Interviewer: Our binder covers a helix, a neighbouring strand and the flanking loops on a cytidyltransferase-like domain-containing protein from Pseudoalteromonas.

The target sequence: MTYNDYDWSIVPLEPVPLTMGHINLLNLARHQADNTLIILRHHNNSASPKHLWTQAQSQEMIERWCASQVYVPALKFVQPDAQSSNSDCIELIQSNTSGKKVLLTSSLSACDKFNEYQQNGIDCRFVTPAKDKAGAIIDSSTVQHAFLGEPSLINLQYELKQCLDLGILHYSTYQWLWRYALNIQQNTNTRMAS

The starting minibinder, 83 residues long: MVFRVKLDKNDDGYLFFLEDDDGRRYIVYAEYTPRKQYDIYIKDADDDDDGIEARYVYPAEDPGEEEKLKDYIEKVVRRLRRR

Here is the predicted structure of the unmutated complex.
């Protein structure tokens, strides 16, 4: 696509971890505008598997994916508090972007807020959720579950490889997660030796 | 049971916003697929969990026929509303 309808595309994401579902949105967003604002949402629930990775780690996963691209996307990140209202998010969008704007999401829950965005001059589009090679909607929880229950490194590598082969993970994220797993195991062995 | 229904669409399908007489809200995405069917995904809008509650299939030779699709979706949501 050689021309864009928008000056900014806006993508709310909670990549814990980054999946091909999130990457599908990012690819569509970069086709809609030269500049993309990523709203990195952080889940503040301490009992949730989503606490496995920080916002900084989630951003690093996206940046690793960007580095793998032939044409590097122009991405800008903002990090609202978990308690931010929809009005706070709209203000954040307006203060960090200009011109014609479109918000893209594959979250059905997020669609509930479309009317308020549109009343504030932000077009909204529901994007068909991406599917893995088995035809199931790609969900971060599949990857999160591979890390629960104190898995051995062998089992964890197998589970992550399955996610890669099914098209749930991009290779850059698979590599990131494997390195993360090795760092955790190394730190655990150090503490046990002391 | 009577629904208030708002309709929107994207390139691949229809987005339905349903509210029943009790104020319960559902968000439904119906994607038209190459298999000549709509794949229908339903989310209880009042549930904070981001998961999809159910998946259904509605055969259709062509995309469109919004009113027939709407009638089917209302039927499915009524079944999900078992009390």
């Amino acid at each position: 696509m050689t021309y864009n309808d928008y000056d900014w595309s806006i993508v709310p994401l909670e990549p814990v971890p980054l999946t091909m579902g999130h990457i599908n949105l990012l690819n569509l967003a970069r086709h809609q505008a030269d500049n993309t604002l990523i709203i990195l949402r952080h889940h503040n629930n301490s009992a949730s598997p989503k606490h496995l990775w920080t916002q900084a780690q989630s951003q690093e996963m996206i940046e690793r994916w960007c580095a793998s691209q032939v044409y590097v996307p122009a991405l800008k990140f903002v990090q609202p508090d978990a308690q931010s209202s929809n009005s706070d998010c709209i203000e954040l969008i307006q203060s960090n972007t200009s011109g014609k704007k479109v918000l893209l999401t594959s979250s059905l829950s997020a669609c509930d807020k479309f009317n308020e965005y549109q009343q504030n001059g932000i077009d909204c589009r529901f994007v068909t959720p991406a599917k893995d090679k088995a035809g199931a909607i790609i969900d971060s929880s599949t990857v999160q579950h591979a890390f629960l229950g104190e898995p051995s490194l062998i089992n964890l590598q197998y589970e992550l490889k399955q996610c890669l082969d099914l098209g749930i993970l991009h290779y850059s994220t698979y590599q990131w997660l494997w390195r993360y797993a090795l760092n955790i195991q190394q730190n655990t062995n150090t503490r046990m030796a002391s | 049971m009577v629904f208030r229904v708002k309709l929107d669409k994207n390139d691949d399908g229809y987005l339905f916003f349903l509210e029943d007489d009790d104020g319960r809200r559902y968000i439904v995405y119906a994607e038209y697929t190459p298999r000549k069917q709509y794949d229908i995904y339903i989310k209880d809008a009042d549930d904070d969990d981001d998961g999809i509650e159910a998946r259904y299939v509605y055969p259709a030779e062509d995309p469109g026929e919004e009113e027939k699709l709407k009638d089917y979706i209302e039927k499915v949501v009524r079944r999900l509303r078992r009390r």

What meets that surface?

Designer: Mostly the binder's four-stranded sheet and its loops. They face the target's helix at L108, C111 and D112, its strand at F126, and loop residues including T128, K131 and I137. Every structure and outcome here is computed rather than measured, so each remains an unverified prediction.

Interviewer: Each trial makes swaps in the parent, the best binder so far. Say whether R25K, Y41L and I52W together raise binding.

Designer: They don't; predicted binding falls sharply. In the parent, R25 forms a salt bridge with the target's D112, Y41 rests against I137, and I52 grazes I137. The variant has no reliable placement, so its contacts are unknown. Lysine keeps the charge, but losing one ring and adding a bulkier one may spoil the fit around I137.

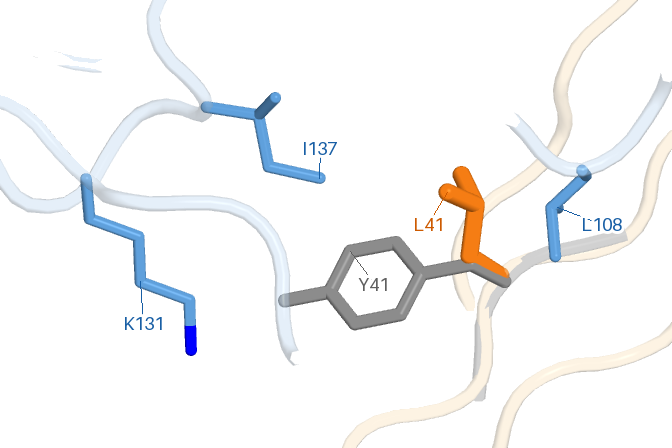
Y41L near the target's L108, K131 and I137, with the old side chain gray, the new one orange and target residues blue. Only one of the repeated predictions is pictured each time, with dashes for its possible hydrogen bonds; the discussion ignores those that don't recur across predictions.

Interviewer: Rate D8Y: helps, hurts, or neutral?

Designer: It hurts, in the prediction. D8, on the binder's first strand, has no lasting contact with the target, and with tyrosine there the binding arrangement becomes uncertain. No lost D8 contact explains that.

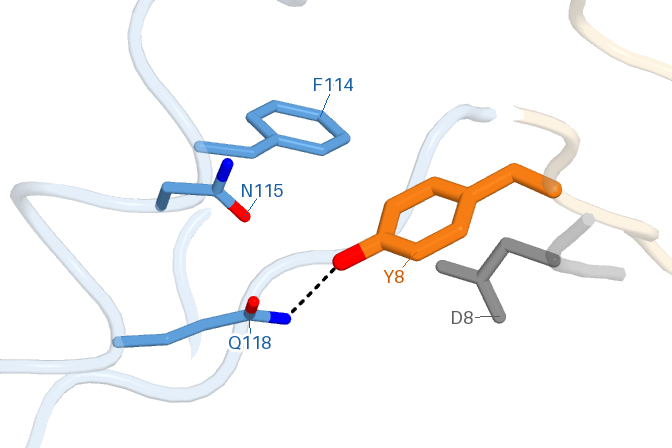
D8Y beside the target's F114, N115 and Q118.

Interviewer: Tag the K6Y, F17L, E31S variant: better, worse, or tie.

Designer: Much worse, as modelled, with no dependable docking. K6 only brushes the target's N115, but F17 covers C111, and E31 lies against T128 while pairing with K131. Serine cannot make that salt bridge, and leucine offers less surface than phenylalanine. Either could contribute.

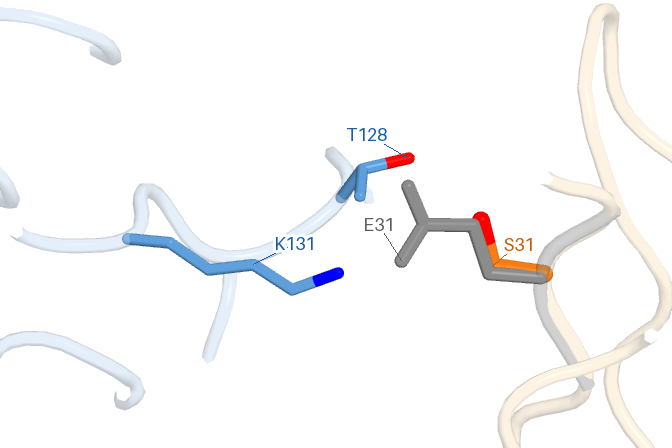
E31S with the target's T128 and K131.

Interviewer: Say what L15I, Y41M and K43V do to the interaction.

Designer: They are predicted to loosen it greatly, leaving the binder's position unresolved. L15 sits against the target's C111 and F126, Y41 against I137, and K43 against L108. The replacements are all hydrophobic, so shape may be the trouble: isoleucine branches earlier than leucine, methionine has no ring, and valine lacks lysine's reach.

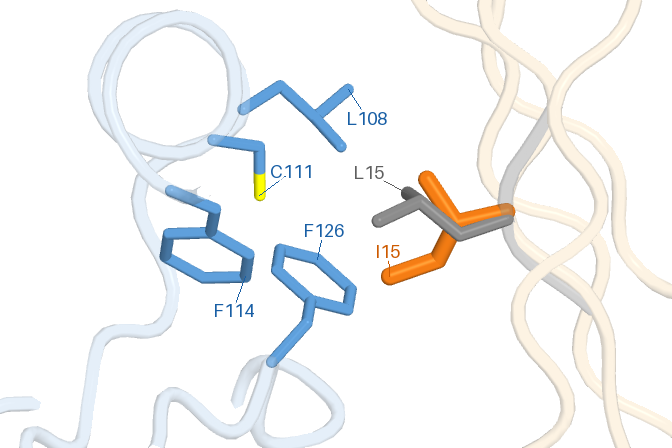
L15I among the target's L108, C111, F114 and F126.

Interviewer: With Y29H, E31F and Y41L, is binding tightened or loosened?

Designer: Loosened a lot, by the look of the prediction. Y29, on the third strand, spans the target's F126, T128 and P129 and hydrogen bonds to T128. Histidine is smaller, F31 cannot pair with K131, and the ring beside I137 goes too. With no trustworthy complex, I can't separate these effects.

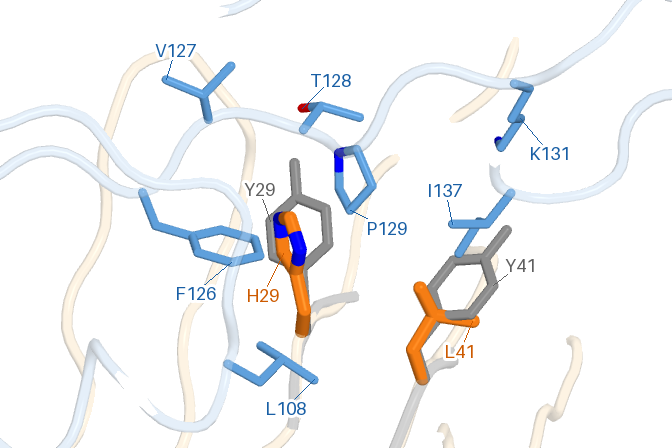
Y29H and Y41L near the target's F126, T128, P129 and I137.

Interviewer: N10F, I27M and D39E: good idea or bad idea for binding?

Designer: Bad idea; computed binding drops steeply and no clear arrangement emerges. N10 hydrogen bonds to the backbone of the target's F126, which a phenylalanine side chain cannot do. The other swaps alter I27's fit against L108, C111 and D112, and lengthen the acid that pairs with K131.

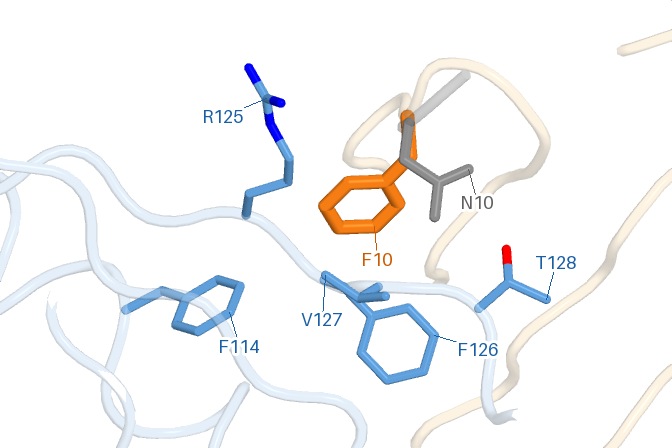
N10F beside the target's R125, F126 and T128.

Interviewer: Do I27T, D50R and I52V raise binding?

Designer: They don't; they are expected to lower it, and the placement is doubtful. Threonine brings a polar group to where I27 meets the target's L108. Arginine replaces the short loop acid that hydrogen bonds to S107 and S109, and valine trims the residue near I137. Any of these might weaken the hold.

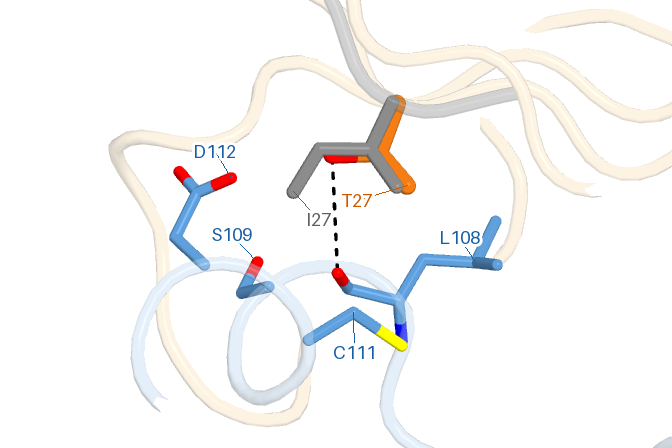
I27T facing the target's L108, S109, C111 and D112.

Interviewer: How would you rate D12E, Y29F and Y41F?

Designer: They hurt badly in the model, which cannot settle on a complex. D12 and Y29 both hydrogen bond to the target's T128. Glutamate moves the acid farther out, and both tyrosines lose their hydroxyls. The rings survive, which suggests that polar details matter along this loop.

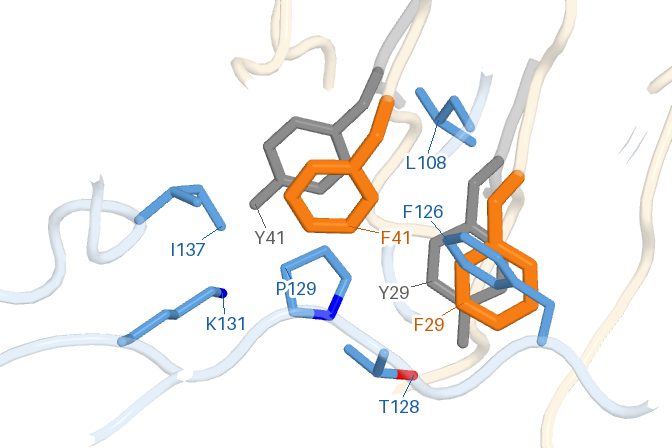
Y29F and Y41F near the target's F126, T128, K131 and I137.

Interviewer: Better, worse, or tie for G51K, K70L and V77A?

Designer: Better, by prediction, and this becomes the parent. Position 51 is in a binder loop, 70 and 77 are in its helix, and none holds the target before or after. Nearby, D50 now nestles against the target's S107 and hydrogen bonds to the S109 backbone, while the salt bridge from D39 to K131 disappears. Replacing a flexible glycine may steady the loop, but the helix swaps could matter as much.

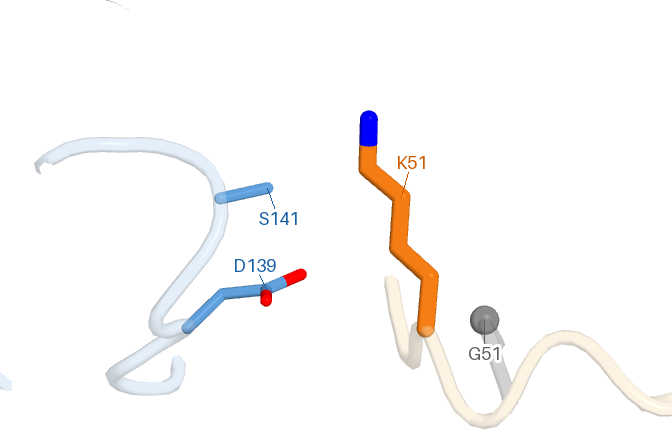
G51K with the target's D139 and S141.

Interviewer: What does N10Q do to the interaction?

Designer: It loosens the modelled interaction. N10's hydrogen bond to the target's F126 backbone goes, and the longer glutamine only skims F114, C124, R125 and F126. D12 also loses its hydrogen bond to T128, L15 its contact with F126, and E31 its salt bridge to K131. In this parent, the extra length seems to unsettle the neighbours.

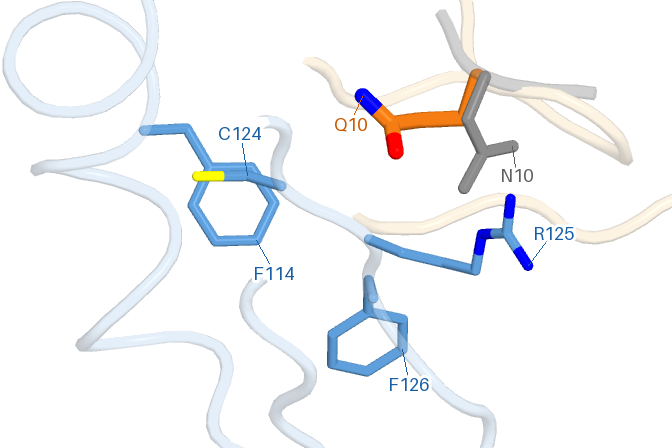
N10Q beside the target's F114, C124, R125 and F126.

Interviewer: With K6E, E31D and D50N, tightened or loosened?

Designer: Greatly loosened, going by the prediction, with no credible docking. The charge reverses near the target's N115, the acid reaching K131 gets shorter, and D50 turns neutral. An acid suits the start of a helix, where S109 offers a backbone NH, so asparagine may be a weaker partner there.

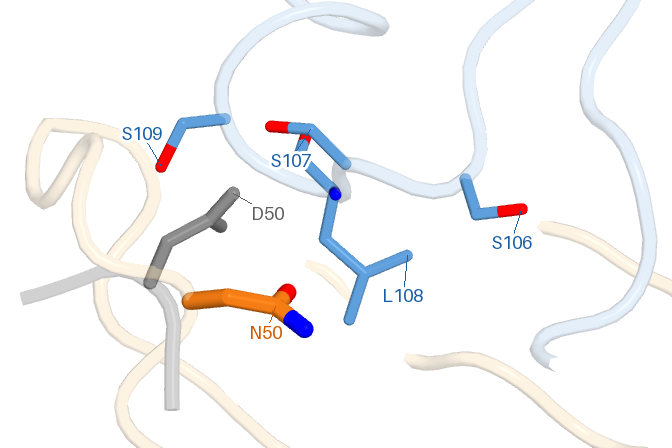
D50N with the target's S106, S107, L108 and S109.

Interviewer: Is L69A a good idea or a bad one?

Designer: A bad one; predicted affinity plunges and the complex becomes uncertain. L69 is in the binder's helix and makes no regular target contact, so the interface doesn't explain this. Perhaps leucine supports the fold behind the sheet, and alanine leaves a cavity.

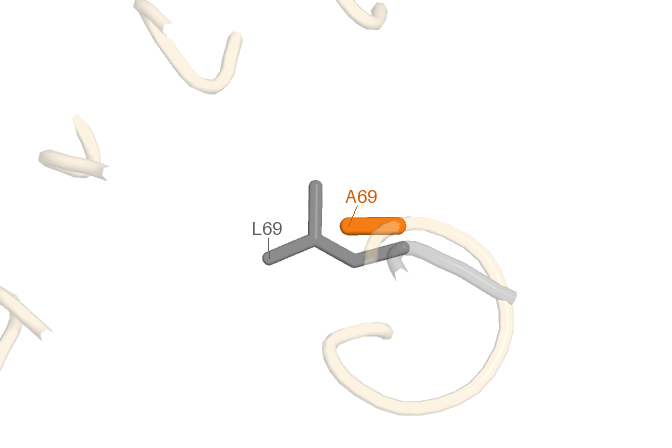
L69A, with no target residue close enough to draw.

Interviewer: Say whether K6I, E31D and K51R raise binding.

Designer: They don't; computed binding is far lower, and the position is again unresolved. K6 is marginal at the target's N115 and K51 makes no firm contact, while E31 reaches T128 and K131. Both variants with E31D fare poorly, so its shorter reach is a suspect, though both also change K6.

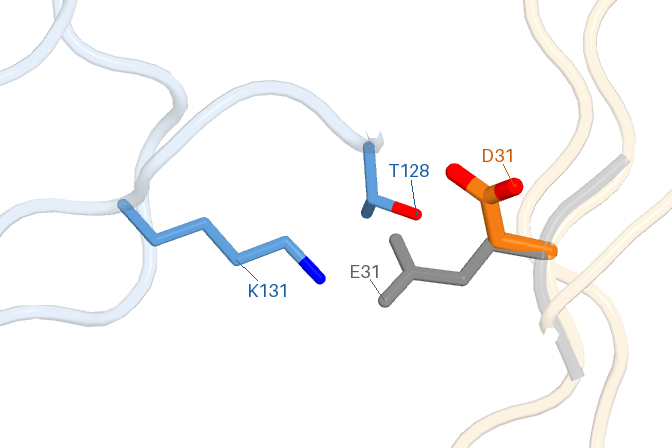
E31D beside the target's T128 and K131.

Interviewer: Do N10Q, K51R and I73V help, hurt, or neither?

Designer: They hurt, as predicted. Here Q10 keeps the hydrogen bond to the target's F126 backbone, R51 just reaches D139, and position 73 stays out of contact. L15 shifts from F126 to F114. At T128, E31 gains a hydrogen bond and Y41 a contact, but D12 and Y29 lose their hydrogen bonds. Keeping that backbone bond is apparently not enough.

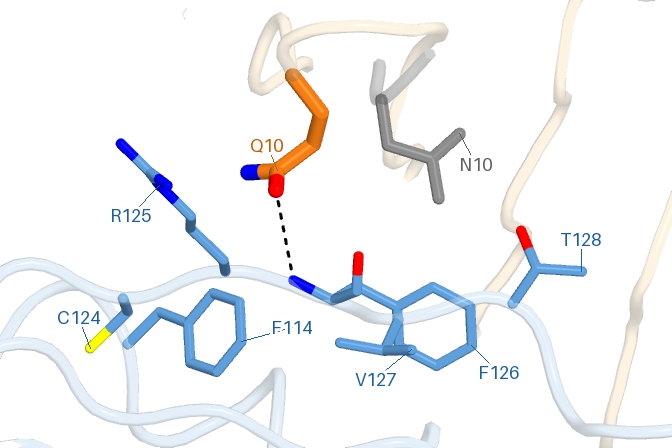
N10Q near the target's C124, R125, F126 and T128.

Interviewer: Tag the variant with N10Q, K43H and E74K.

Designer: Better in the model, so all three swaps carry forward. Q10 gives up the backbone bond and lightly meets the target's C124, R125 and F126. H43 lies against L108 and S109, as K43 does in the parent, and position 74 remains off the interface. Y41 gains T128 and P129, and L15 trades F126 for F114. D12 loses its bond to T128, and I27 its contact with D112. Since N10Q alone is unfavourable, K43H or E74K probably contributes, but the contacts don't say which.

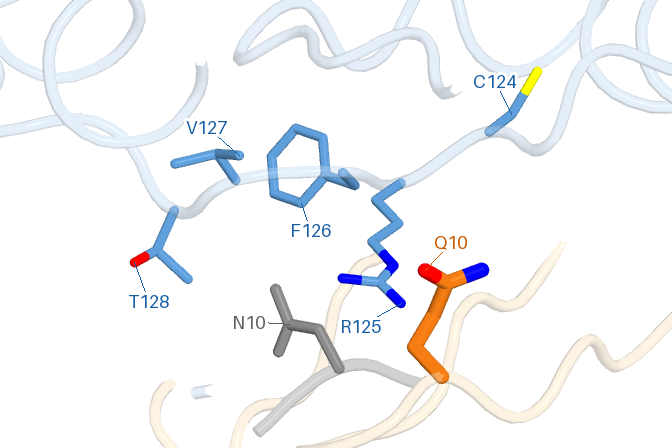
N10Q alongside the target's R125, F126, V127 and T128.

Interviewer: What do I27M, D50N and A54I do to the interaction?

Designer: They are expected to loosen it severely, leaving no convincing arrangement. I27 sits against the target's L108, D50 bonds to S107 and S109, and A54 is just within reach of I137. Methionine is floppier, asparagine drops the charge, and isoleucine may crowd I137. I27M and D50N recur in poor variants, but neither is tried alone.

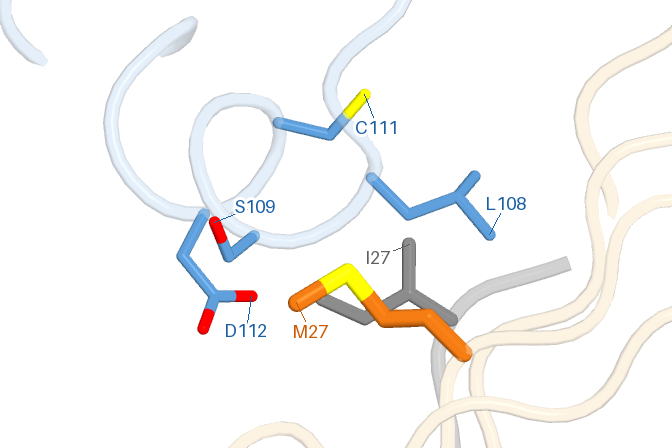
I27M facing the target's L108, S109, C111 and D112.

Interviewer: With D8Y on this parent, is binding tightened or loosened?

Designer: Tightened, the prediction suggests, and the swap stays. Where D8 has no firm contact, Y8 lies against the target's F114 and Q118 and hydrogen bonds to Q118 and the C124 backbone. Tyrosine suits this spot, offering a ring for packing and a hydroxyl for polar partners. Q10 also settles against R125 and F126, and D12 forms a salt bridge with R125. The same swap is unfavourable in the starting binder, so the intervening changes presumably let the ring fit.

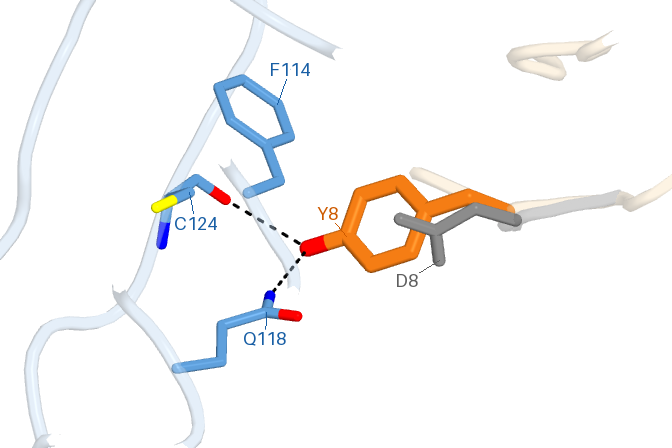
D8Y with the target's F114, Q118 and C124.

Interviewer: Which design comes out best overall?

Designer: That one, combining D8Y, N10Q, K43H, G51K, K70L, E74K and V77A. It is predicted to bind far better than the start, with a confidently modelled interface.

Its sequence: MVFRVKLYKQDDGYLFFLEDDDGRRYIVYAEYTPRKQYDIYIHDADDDDDKIEARYVYPAEDPGEEEKLLDYIKKVARRLRRR

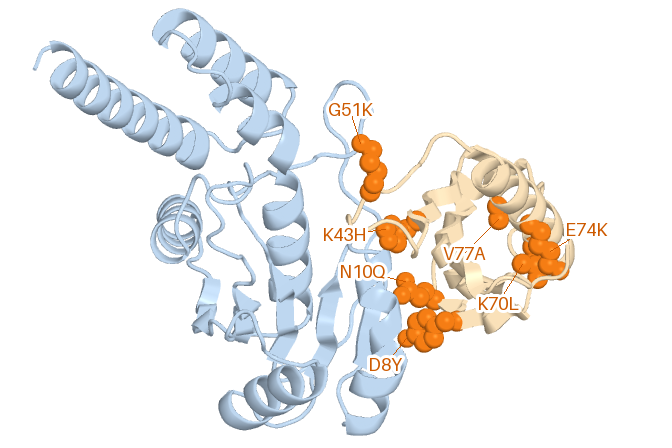
The whole final complex, with the target pale blue, the binder pale orange and side chains that differ from the start as orange spheres.

Interviewer: So what does this target want from a binder?

Designer: The predictions favor hydrophobic cover for its helix: the binder's L15 and F17 over C111, with I27, H43 and I52 around L108. Polar partners border that patch, with R25 pairing with the target's D112 and a short acid, D50, bonding to S107 and S109.

Along the target's strand and loop, they favor Y29 on F126, E31 at T128, and Y41 across T128, P129, K131 and I137, its hydroxyl available to bond with K131. With the other retained swaps present, they also favor Y8 against F114 and Q118, Q10 bonding to the F126 backbone, and D12 pairing with R125.

They argue against cutting L69 down to alanine, or adding Y8 or Q10 without regard to the rest of the binder. Replacing Y29, Y41, I27, E31 or D50 also looks risky, even with similar residues, though that evidence comes entirely from combined swaps.